The target was the cellobiose-specific EIIA component of a Lactiplantibacillus phosphotransferase system, part of the bacterium's sugar uptake machinery. Its site combined strand and loop residues in a patch rich in rings and edged with charges.

Target sequence: MGLFSFGKKVKLYAPVDGTLIDLATVAAGQTGFAVTPERHHIFSPVTGTVSALIPEQNAIELAAGKLTVRLRMGVNTSATPATYVHEGDQVTPETPLAFVDQEQAAENGEDMTVLVVVDKGGQPAEKISLSTSGQVSHDQEVATVVAK

Starting minibinder, 76 residues: DEDDVRVRVEPRRRGNRYELRLYLTGRGAGRRRSRIRRELYELLEEIYDESGMDRETFVRLSRRVFRELRRILRRR

Predicted starting complex, target first:
Amino acid sequence: MGLFSFGKKVKLYAPVDGTLIDLATVAAGQTGFAVTPERHHIFSPVTGTVSALIPEQNAIELAAGKLTVRLRMGVNTSATPATYVHEGDQVTPETPLAFVDQEQAAENGEDMTVLVVVDKGGQPAEKISLSTSGQVSHDQEVATVVAK
Amino acid sequence: DEDDVRVRVEPRRRGNRYELRLYLTGRGAGRRRSRIRRELYELLEEIYDESGMDRETFVRLSRRVFRELRRILRRR
């Protein structure tokens, strides 16, 4: 029974000020959301723990209950984020994770869309419920996912 | 007298030095900690965009500012 297995909802938050867009626009077949950033600082999209730093992918992985949340800071970019956190750190949507010079990236013609990808045990999470659209601010709840 | 927490930030550049003055005053019930955090966040972004500060220097500044803000806004 899913309730005995604890079907807890995990809230997801915008990691950066910008425009919320459908993840399918940039990453078909994955569960989550994306933001076209208007600001440099990237914050945690969840309350959880930093489980990995993956600099070769400009990504940070976060554990939120049984969910793995992968924050990707740009699509096919040479920009190198400056990270403020380390593996094992406890974070909330108010915690800054990284700095990415969005103006420099735009001058280089790079797509700095920030992706929040959610999976469960290595599989895409089955359902995500978006609670808003359009312009978002960091620390703003934008979605929920049922974790199991 | 004001009971509200007020945030005022005055970034300045003076020659080859950067100065950030942060004024947190009051002990108010009227201001949310999220508003304080938002104002400081927006100002840091503005400082980077306007000051000509290099990336490494700005990251060091921001890391310290975020650490101090967390300390101030949490109970000790």
């Amino acid at each position: 029974m899913g309730l005995f297995s604890f079907g807890k909802k995990v809230k997801l938050y915008a990691p950066v000020d910008g425009t919320l867009i459908d993840l399918a626009t940039v990453a078909a077949g994955q569960t989550g959301f994306a933001v076209t950033p208007e600001r440099h600082h990237i914050f945690s999209p969840v309350t959880g723990t930093v489980s990995a730093l993956i600099p070769e992918q400009n990504a940070i992985e976060l554990a939120a209950g049984k969910l793995t949340v992968r924050l990707r800071m740009g699509v096919n970019t040479s920009a190198t984020p400056a990270t403020y956190v380390h593996e094992g750190d406890q974070v909330t949507p108010e915690t800054p994770l990284a700095f990415v010079d969005q103006e420099q990236a735009a001058e280089n013609g790079e797509d700095m869309t920030v992706l929040v990808v959610v999976d469960k045990g290595g599989q895409p999470a089955e359902k995500i419920s978006l609670s808003t659209s359009g312009q978002v601010s960091h620390d703003q709840e934008v979605a929920t996912v049922v974790a199991k | 007298d004001e009971d509200d927490v007020r945030v005022r930030v005055e970034p300045r550049r003076r020659g080859n030095r950067y100065e950030l003055r942060l004024y947190l005053t009051g002990r108010g019930a009227g201001r949310r900690r999220s508003r304080i955090r938002r104002e400081l966040y927006e100002l840091l972004e503005e400082i980077y965009d306007e000051s000509g500060m290099d990336r490494e220097t700005f990251v060091r500044l921001s890391r310290r500012v975020f650490r101090e803000l967390r300390r101030i806004l949490r109970r000790r």

Two binder helices covered the site. The first ran past the target's E94, R39, H40, H41 and D101, while the second lay on its A82, Y84 and F99. All structures and binding effects described here were computed, not measured. Each candidate added mutations to the baseline, the best binder up to that point.

The first candidate, A29P/Y48F/R55P/F66I, was predicted to lose much of its affinity. No reliable pose emerged, leaving only the old contacts to go on. Binder Y48 had hydrogen-bonded to target D101, and binder R55 to the backbone of target T80. Neither replacement side chain can make such a bond, but with four mutations at once the cause was unclear.

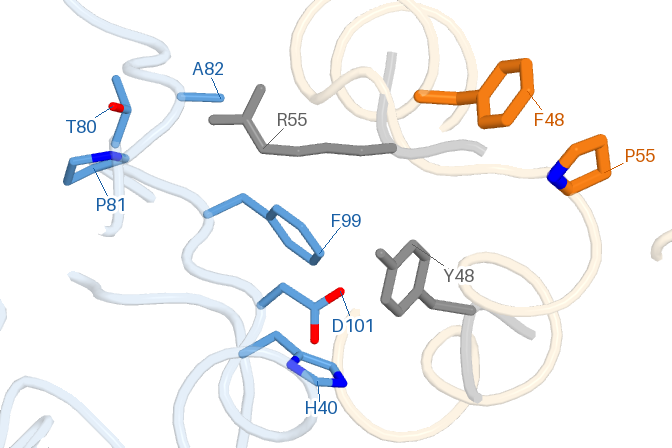
R55P and Y48F overlaid on the earlier pose near target T80, F99 and D101, with old side chains gray, new ones orange and target residues blue. Here and below, any dashes link polar atoms that lie close in one sampled model; the text counts only contacts that most of the models share.

After R33K/R37Q/V59L, the modelled binder held on far more loosely, and its position was uncertain. Both arginines had formed salt bridges with target E94, and glutamine has no charge to offer. Leucine may also have been too bulky where binder V59 had nestled against the target's A82, Y84 and F99.

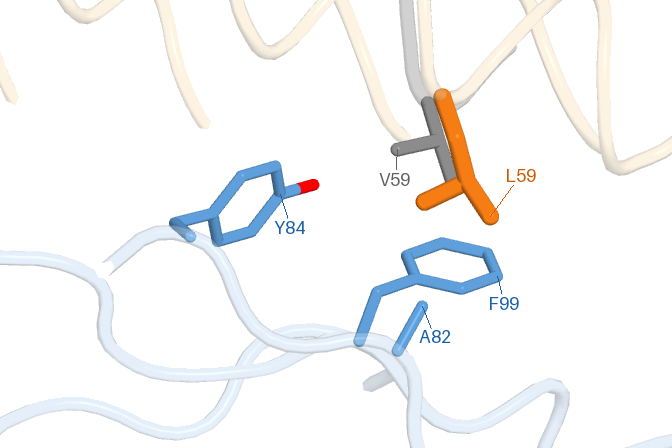
V59L beside target A82, Y84 and F99.

R33L/E42M/R63W sharply decreased predicted affinity. Binder L33 lost touch with target E94, and M42 lay against target R39 without the former salt bridge. Binder W63 still packed on target Y84, bonding to its backbone instead of that of T83. The two missing salt bridges plausibly outweighed anything the larger ring added.

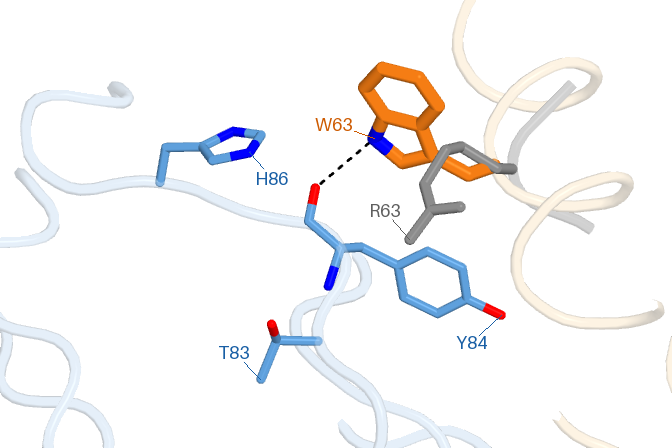
R63W beside target T83, Y84 and H86.

With E45D/R55P/F58M, the model suggested tighter binding, and this became the baseline. The shorter binder D45 kept hydrogen bonds to the target's H40 backbone and H41, while letting go of R39 and the H41 backbone. Binder P55 gave up the bond to target T80 but still touched F99, and M58 covered target H41 and F99 as phenylalanine had. The contacts did not clearly explain the gain, though they suggested that proline alone had not sunk the first candidate.

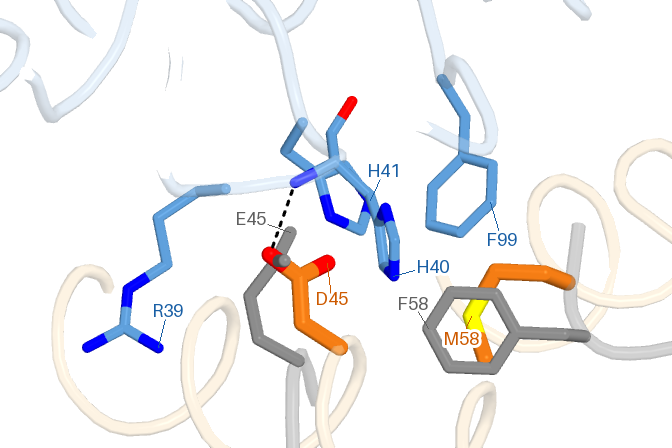
E45D and F58M among target R39, H40, H41 and F99.

R33K/E56D/M58E was a large computed loss for binding, with no trustworthy pose. Binder R33 no longer had a steady contact to lose, while E56 had rested on target A82. M58E seemed the likeliest cause, since it put a charge where methionine had packed on the target's H41 and F99, and burying a carboxylate is costly.

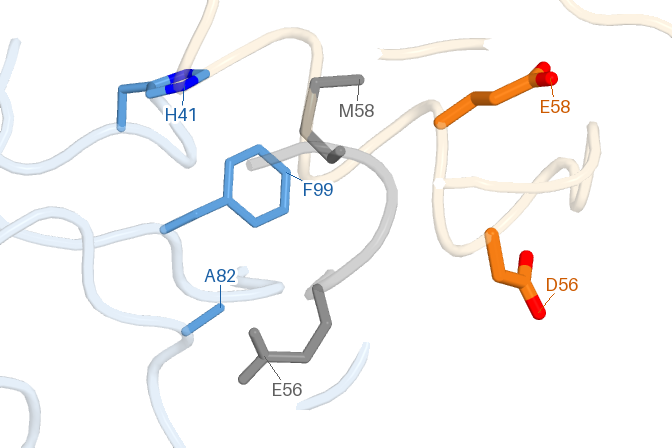
M58E and E56D overlaid on the earlier pose near target H41, A82 and F99.

The Y41F/L43E/R76S variant probably bound more strongly, according to the model, and all three mutations were carried forward. Binder F41 packed on the target's H41, F43 and P96 just as tyrosine had, so the hydroxyl appeared dispensable. Binder positions 43 and 76 made no steady contact before or after. Elsewhere, binder E42 gained a salt bridge to target R39 and binder L44 reached target H41, while binder M58 slipped off that histidine. No single mutation could be credited.

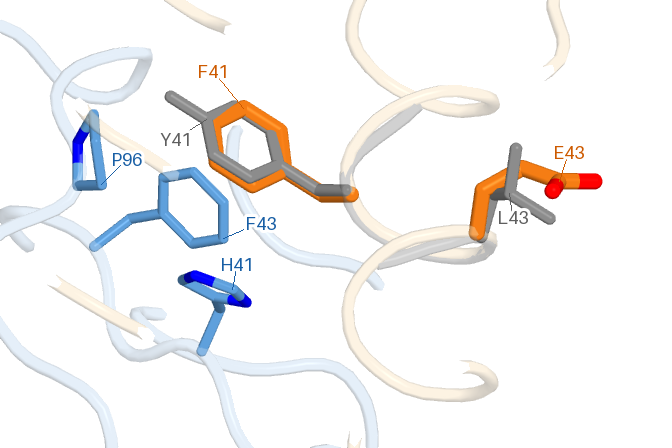
Y41F and L43E, shown with target H41, F43 and P96.

E42L/L44F/S62A/F66A was expected to give up a great deal of affinity, and the binder could not be placed with confidence. Leucine could not sustain the salt bridge to target R39, and phenylalanine may have crowded target H41. The two alanines trimmed side chains that had covered the target's Y84 and, for binder F66, its P96.

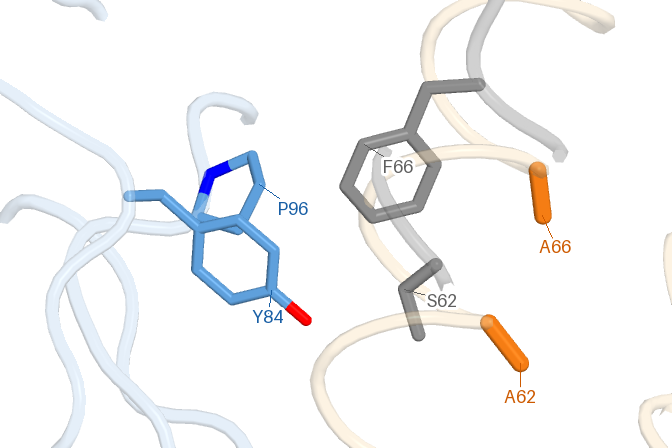
F66A and S62A overlaid on the earlier pose near target Y84 and P96.

After R38E/F41G/D49N/F66Q, the predicted grip was much looser and no clear pose remained. R38E reversed a charge that had paired with target D17. Glycine removed the ring lying on the target's H41, F43 and P96, and glutamine brought a polar group to its Y84 and P96. D49N also altered a hydrogen-bond partner of target H40. Any of these could have contributed.

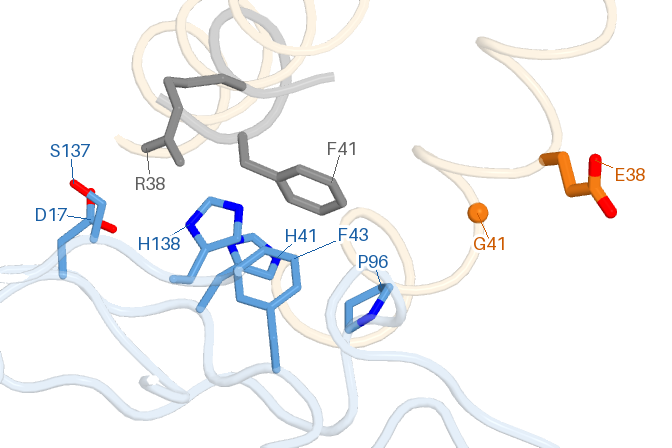
F41G and R38E overlaid on the earlier pose near target D17, H41, F43, P96 and H138.

E19T/G30K/M53I/F66I increased computed affinity and became the new baseline. Only binder position 66 touched the target, and isoleucine kept the contact with target Y84 while dropping P96. Elsewhere, binder R37 gained a salt bridge to target E94, and binder V59 picked up target F99. Replacing a glycine may have steadied the first helix, though that was not tested separately.

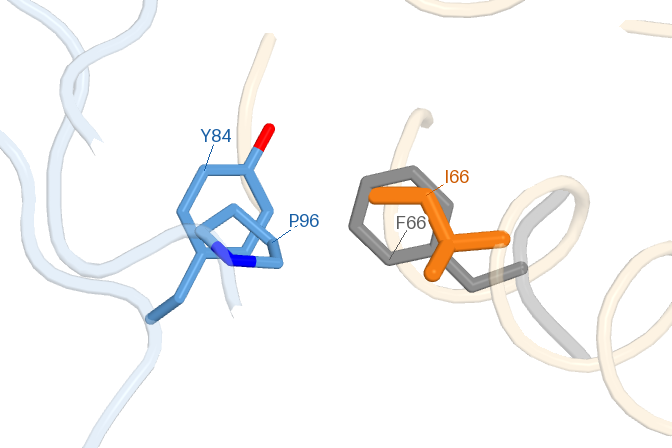
F66I beside target Y84 and P96.

For D45E/Y48F/P55A/S76Q, the prediction was far weaker binding, without a dependable pose. Glutamate at binder position 45 had reached the target's histidines in the starting design, so it was unlikely to be the whole explanation. Alanine offered target F99 less surface than proline, and Y48F again removed the hydroxyl that bonded to target D101.

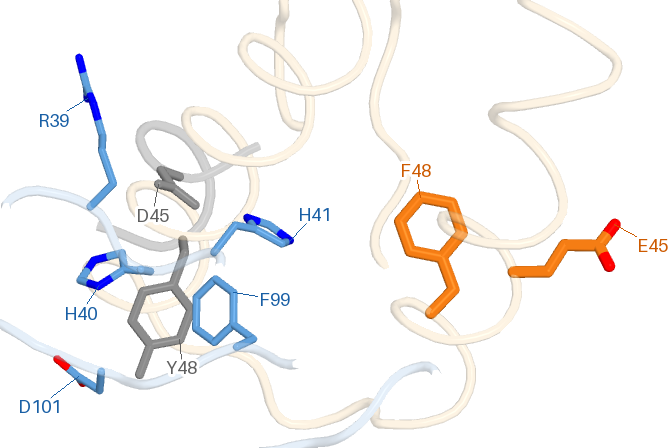
D45E and Y48F overlaid on the earlier pose near target H40, H41, F99 and D101.

E42R/D49K/P55R/I66M was a heavy loss for predicted binding, despite several attractive new contacts. Binder R42 and K49 formed salt bridges with target D17 and E103 respectively, binder R55 regained the target's T80 backbone, and binder M66 reached target P96. However, R42 now faced the like charge of target R39, K49 lacked the hydrogen bond to target H40, and binder L44 left target H41. Contacts around these histidines may have mattered more than the added charge pairs.

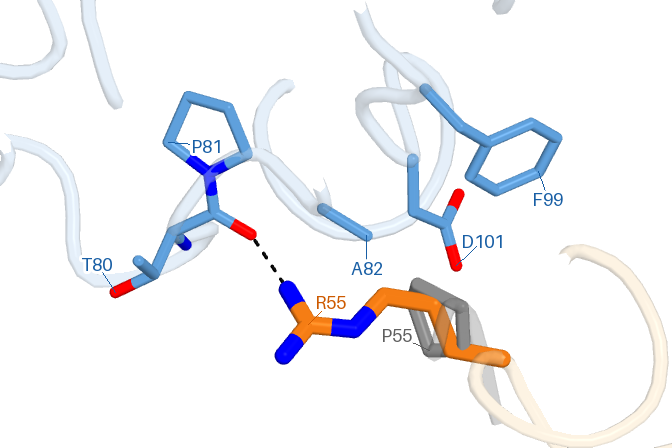
P55R beside target T80, P81, A82, F99 and D101.

The R37K/F41E/D49N variant probably bound much less strongly, with the model unable to settle on a pose. Binder R37 had engaged the target's E94, H138 and D139 together, a network that lysine's single amino group would struggle to reproduce. F41E put a charge on the target's F43 and P96, where only aromatic binder residues had fared well.

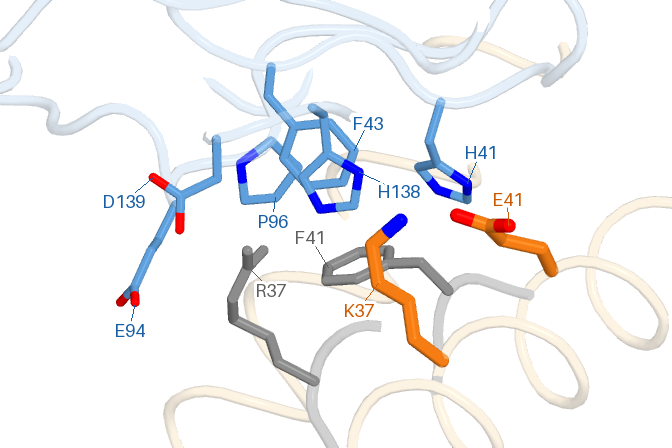
R37K and F41E overlaid on the earlier pose near target F43, E94, P96, H138 and D139.

D45N/Y48E/R63E was predicted to shed much of its affinity, and the binder moved to a different pose. Binder N45 and E48 made no steady contacts, abandoning the target's H40, H41, F99 and D101. Binder E63 left target T83 and Y84 for a salt bridge with R39. Repulsion between binder E48 and target D101 may have disfavored the original arrangement.

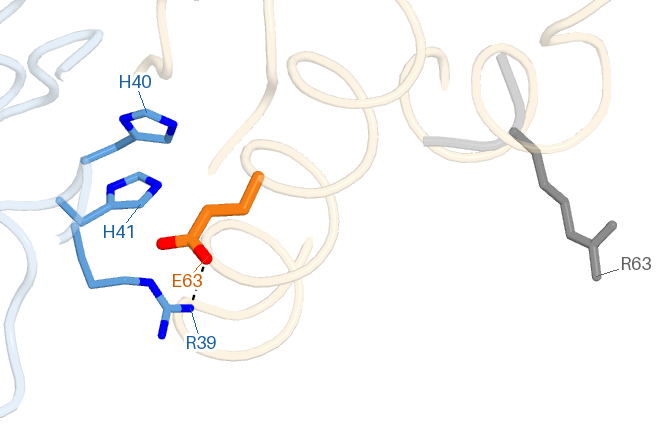
R63E near target R39, H40 and H41, with the old binder overlaid on the new pose.

After R37L/D45K/Y48W, the computed hold was far looser, and no convincing pose was found. Leucine could form none of the arginine's salt bridges to target E94 and D139. Lysine replaced a short hydrogen-bond acceptor with a long positive side chain near target R39, and tryptophan may have fitted poorly among the target's H40, F99 and D101.

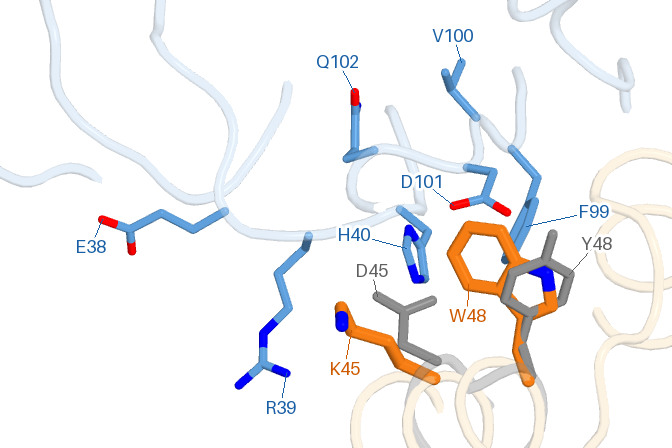
D45K and Y48W overlaid on the earlier pose near target R39, H40, F99 and D101.

D45N/R63N/I66V greatly reduced modelled affinity. Binder N45 kept the hydrogen bonds to target H40 and H41, so any cost there may have come from the missing charge. Binder N63 still touched target Y84 but lost the backbone bonds to T83 and Y84. Binder V66 fell out of steady contact, and binder L44 left target H41. The shorter side chains apparently loosened the second helix's hold.

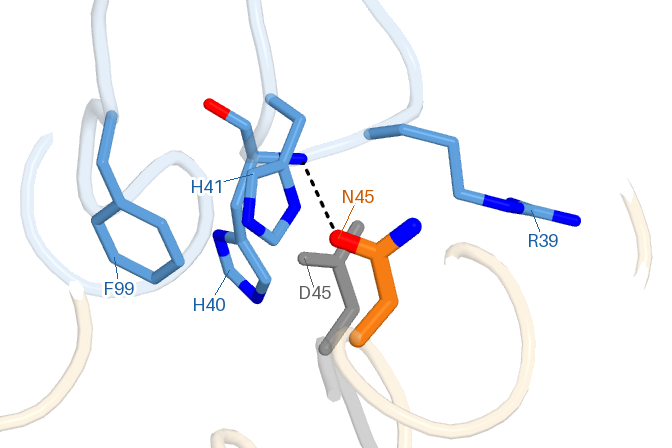
D45N among target R39, H40, H41 and F99.

With Y48F/P55I/I66L, the model pointed to much weaker binding and gave no firm pose. The mutations at binder positions 55 and 66 kept nonpolar side chains facing target F99 and Y84, though with different shapes. This was the third Y48F candidate to fall away, which implicated the hydrogen bond to target D101 without isolating it.

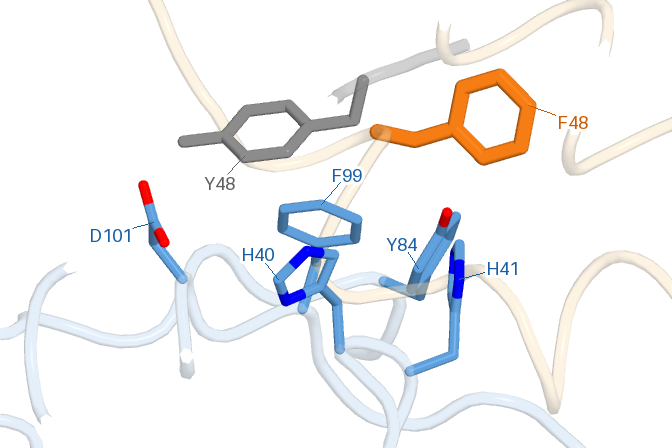
Y48F overlaid on the earlier pose near target H40, F99 and D101.

P55F/V59W/R63L was a major predicted loss for binding, and its pose was unresolved. Two large rings replaced compact side chains that had sat against the target's A82, Y84 and F99, perhaps prying the second helix away. Leucine also lacked arginine's means of bonding to the backbone of target T83 and Y84.

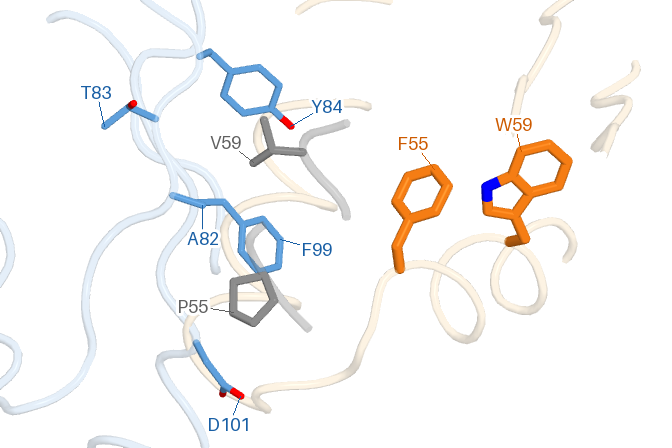
V59W and P55F overlaid on the earlier pose near target A82, Y84 and F99.

The best design overall combined E45D/R55P/F58M, Y41F/L43E/R76S and E19T/G30K/M53I/F66I. It was predicted to bind far better than the starting binder, with a confidently modelled interface.

Final sequence: DEDDVRVRVEPRRRGNRYTLRLYLTGRGAKRRRSRIRRELFEELDEIYDESGIDPETMVRLSRRVIRELRRILRRS

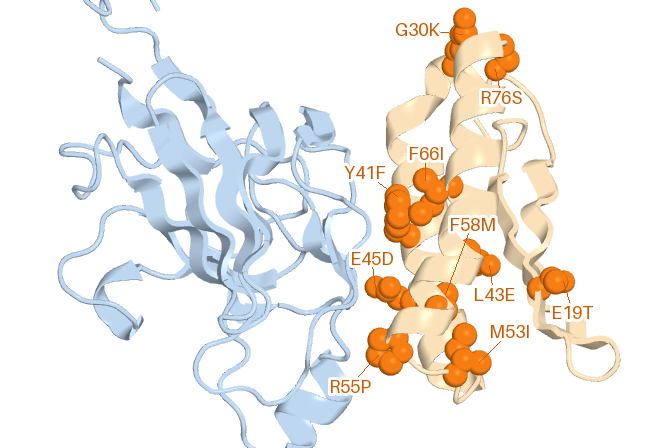
The whole final complex, with the target pale blue, the binder pale orange and the side chains that differ from the start as orange spheres.

Because mutations always came in groups, the preferences at individual positions remained inferences. On the binder's first helix, the predictions favored an aromatic ring at 41 against target H41, F43 and P96, and leucine at 44 against target H41. They favored aspartate at 45 and 49 for hydrogen bonds around the target's histidines, and tyrosine at 48 to pack on target F99 while bonding to D101. On either side, arginine at binder position 37 suited target E94 and D139, and glutamate at 42 suited target R39.

On the second helix, the predictions favored moderately sized nonpolar side chains over the target's A82, Y84 and F99, namely binder P55, M58, V59 and I66. Arginine at binder position 63 supplied the reach to bond with the target's backbone at T83 and Y84. The changes to avoid, on this evidence, were charges at binder positions 41, 48 or 58, removal of the Y48 hydroxyl, large rings at both 55 and 59, and very small side chains at 66. New salt bridges did not rescue predicted binding when the contacts around the target's histidines were lost.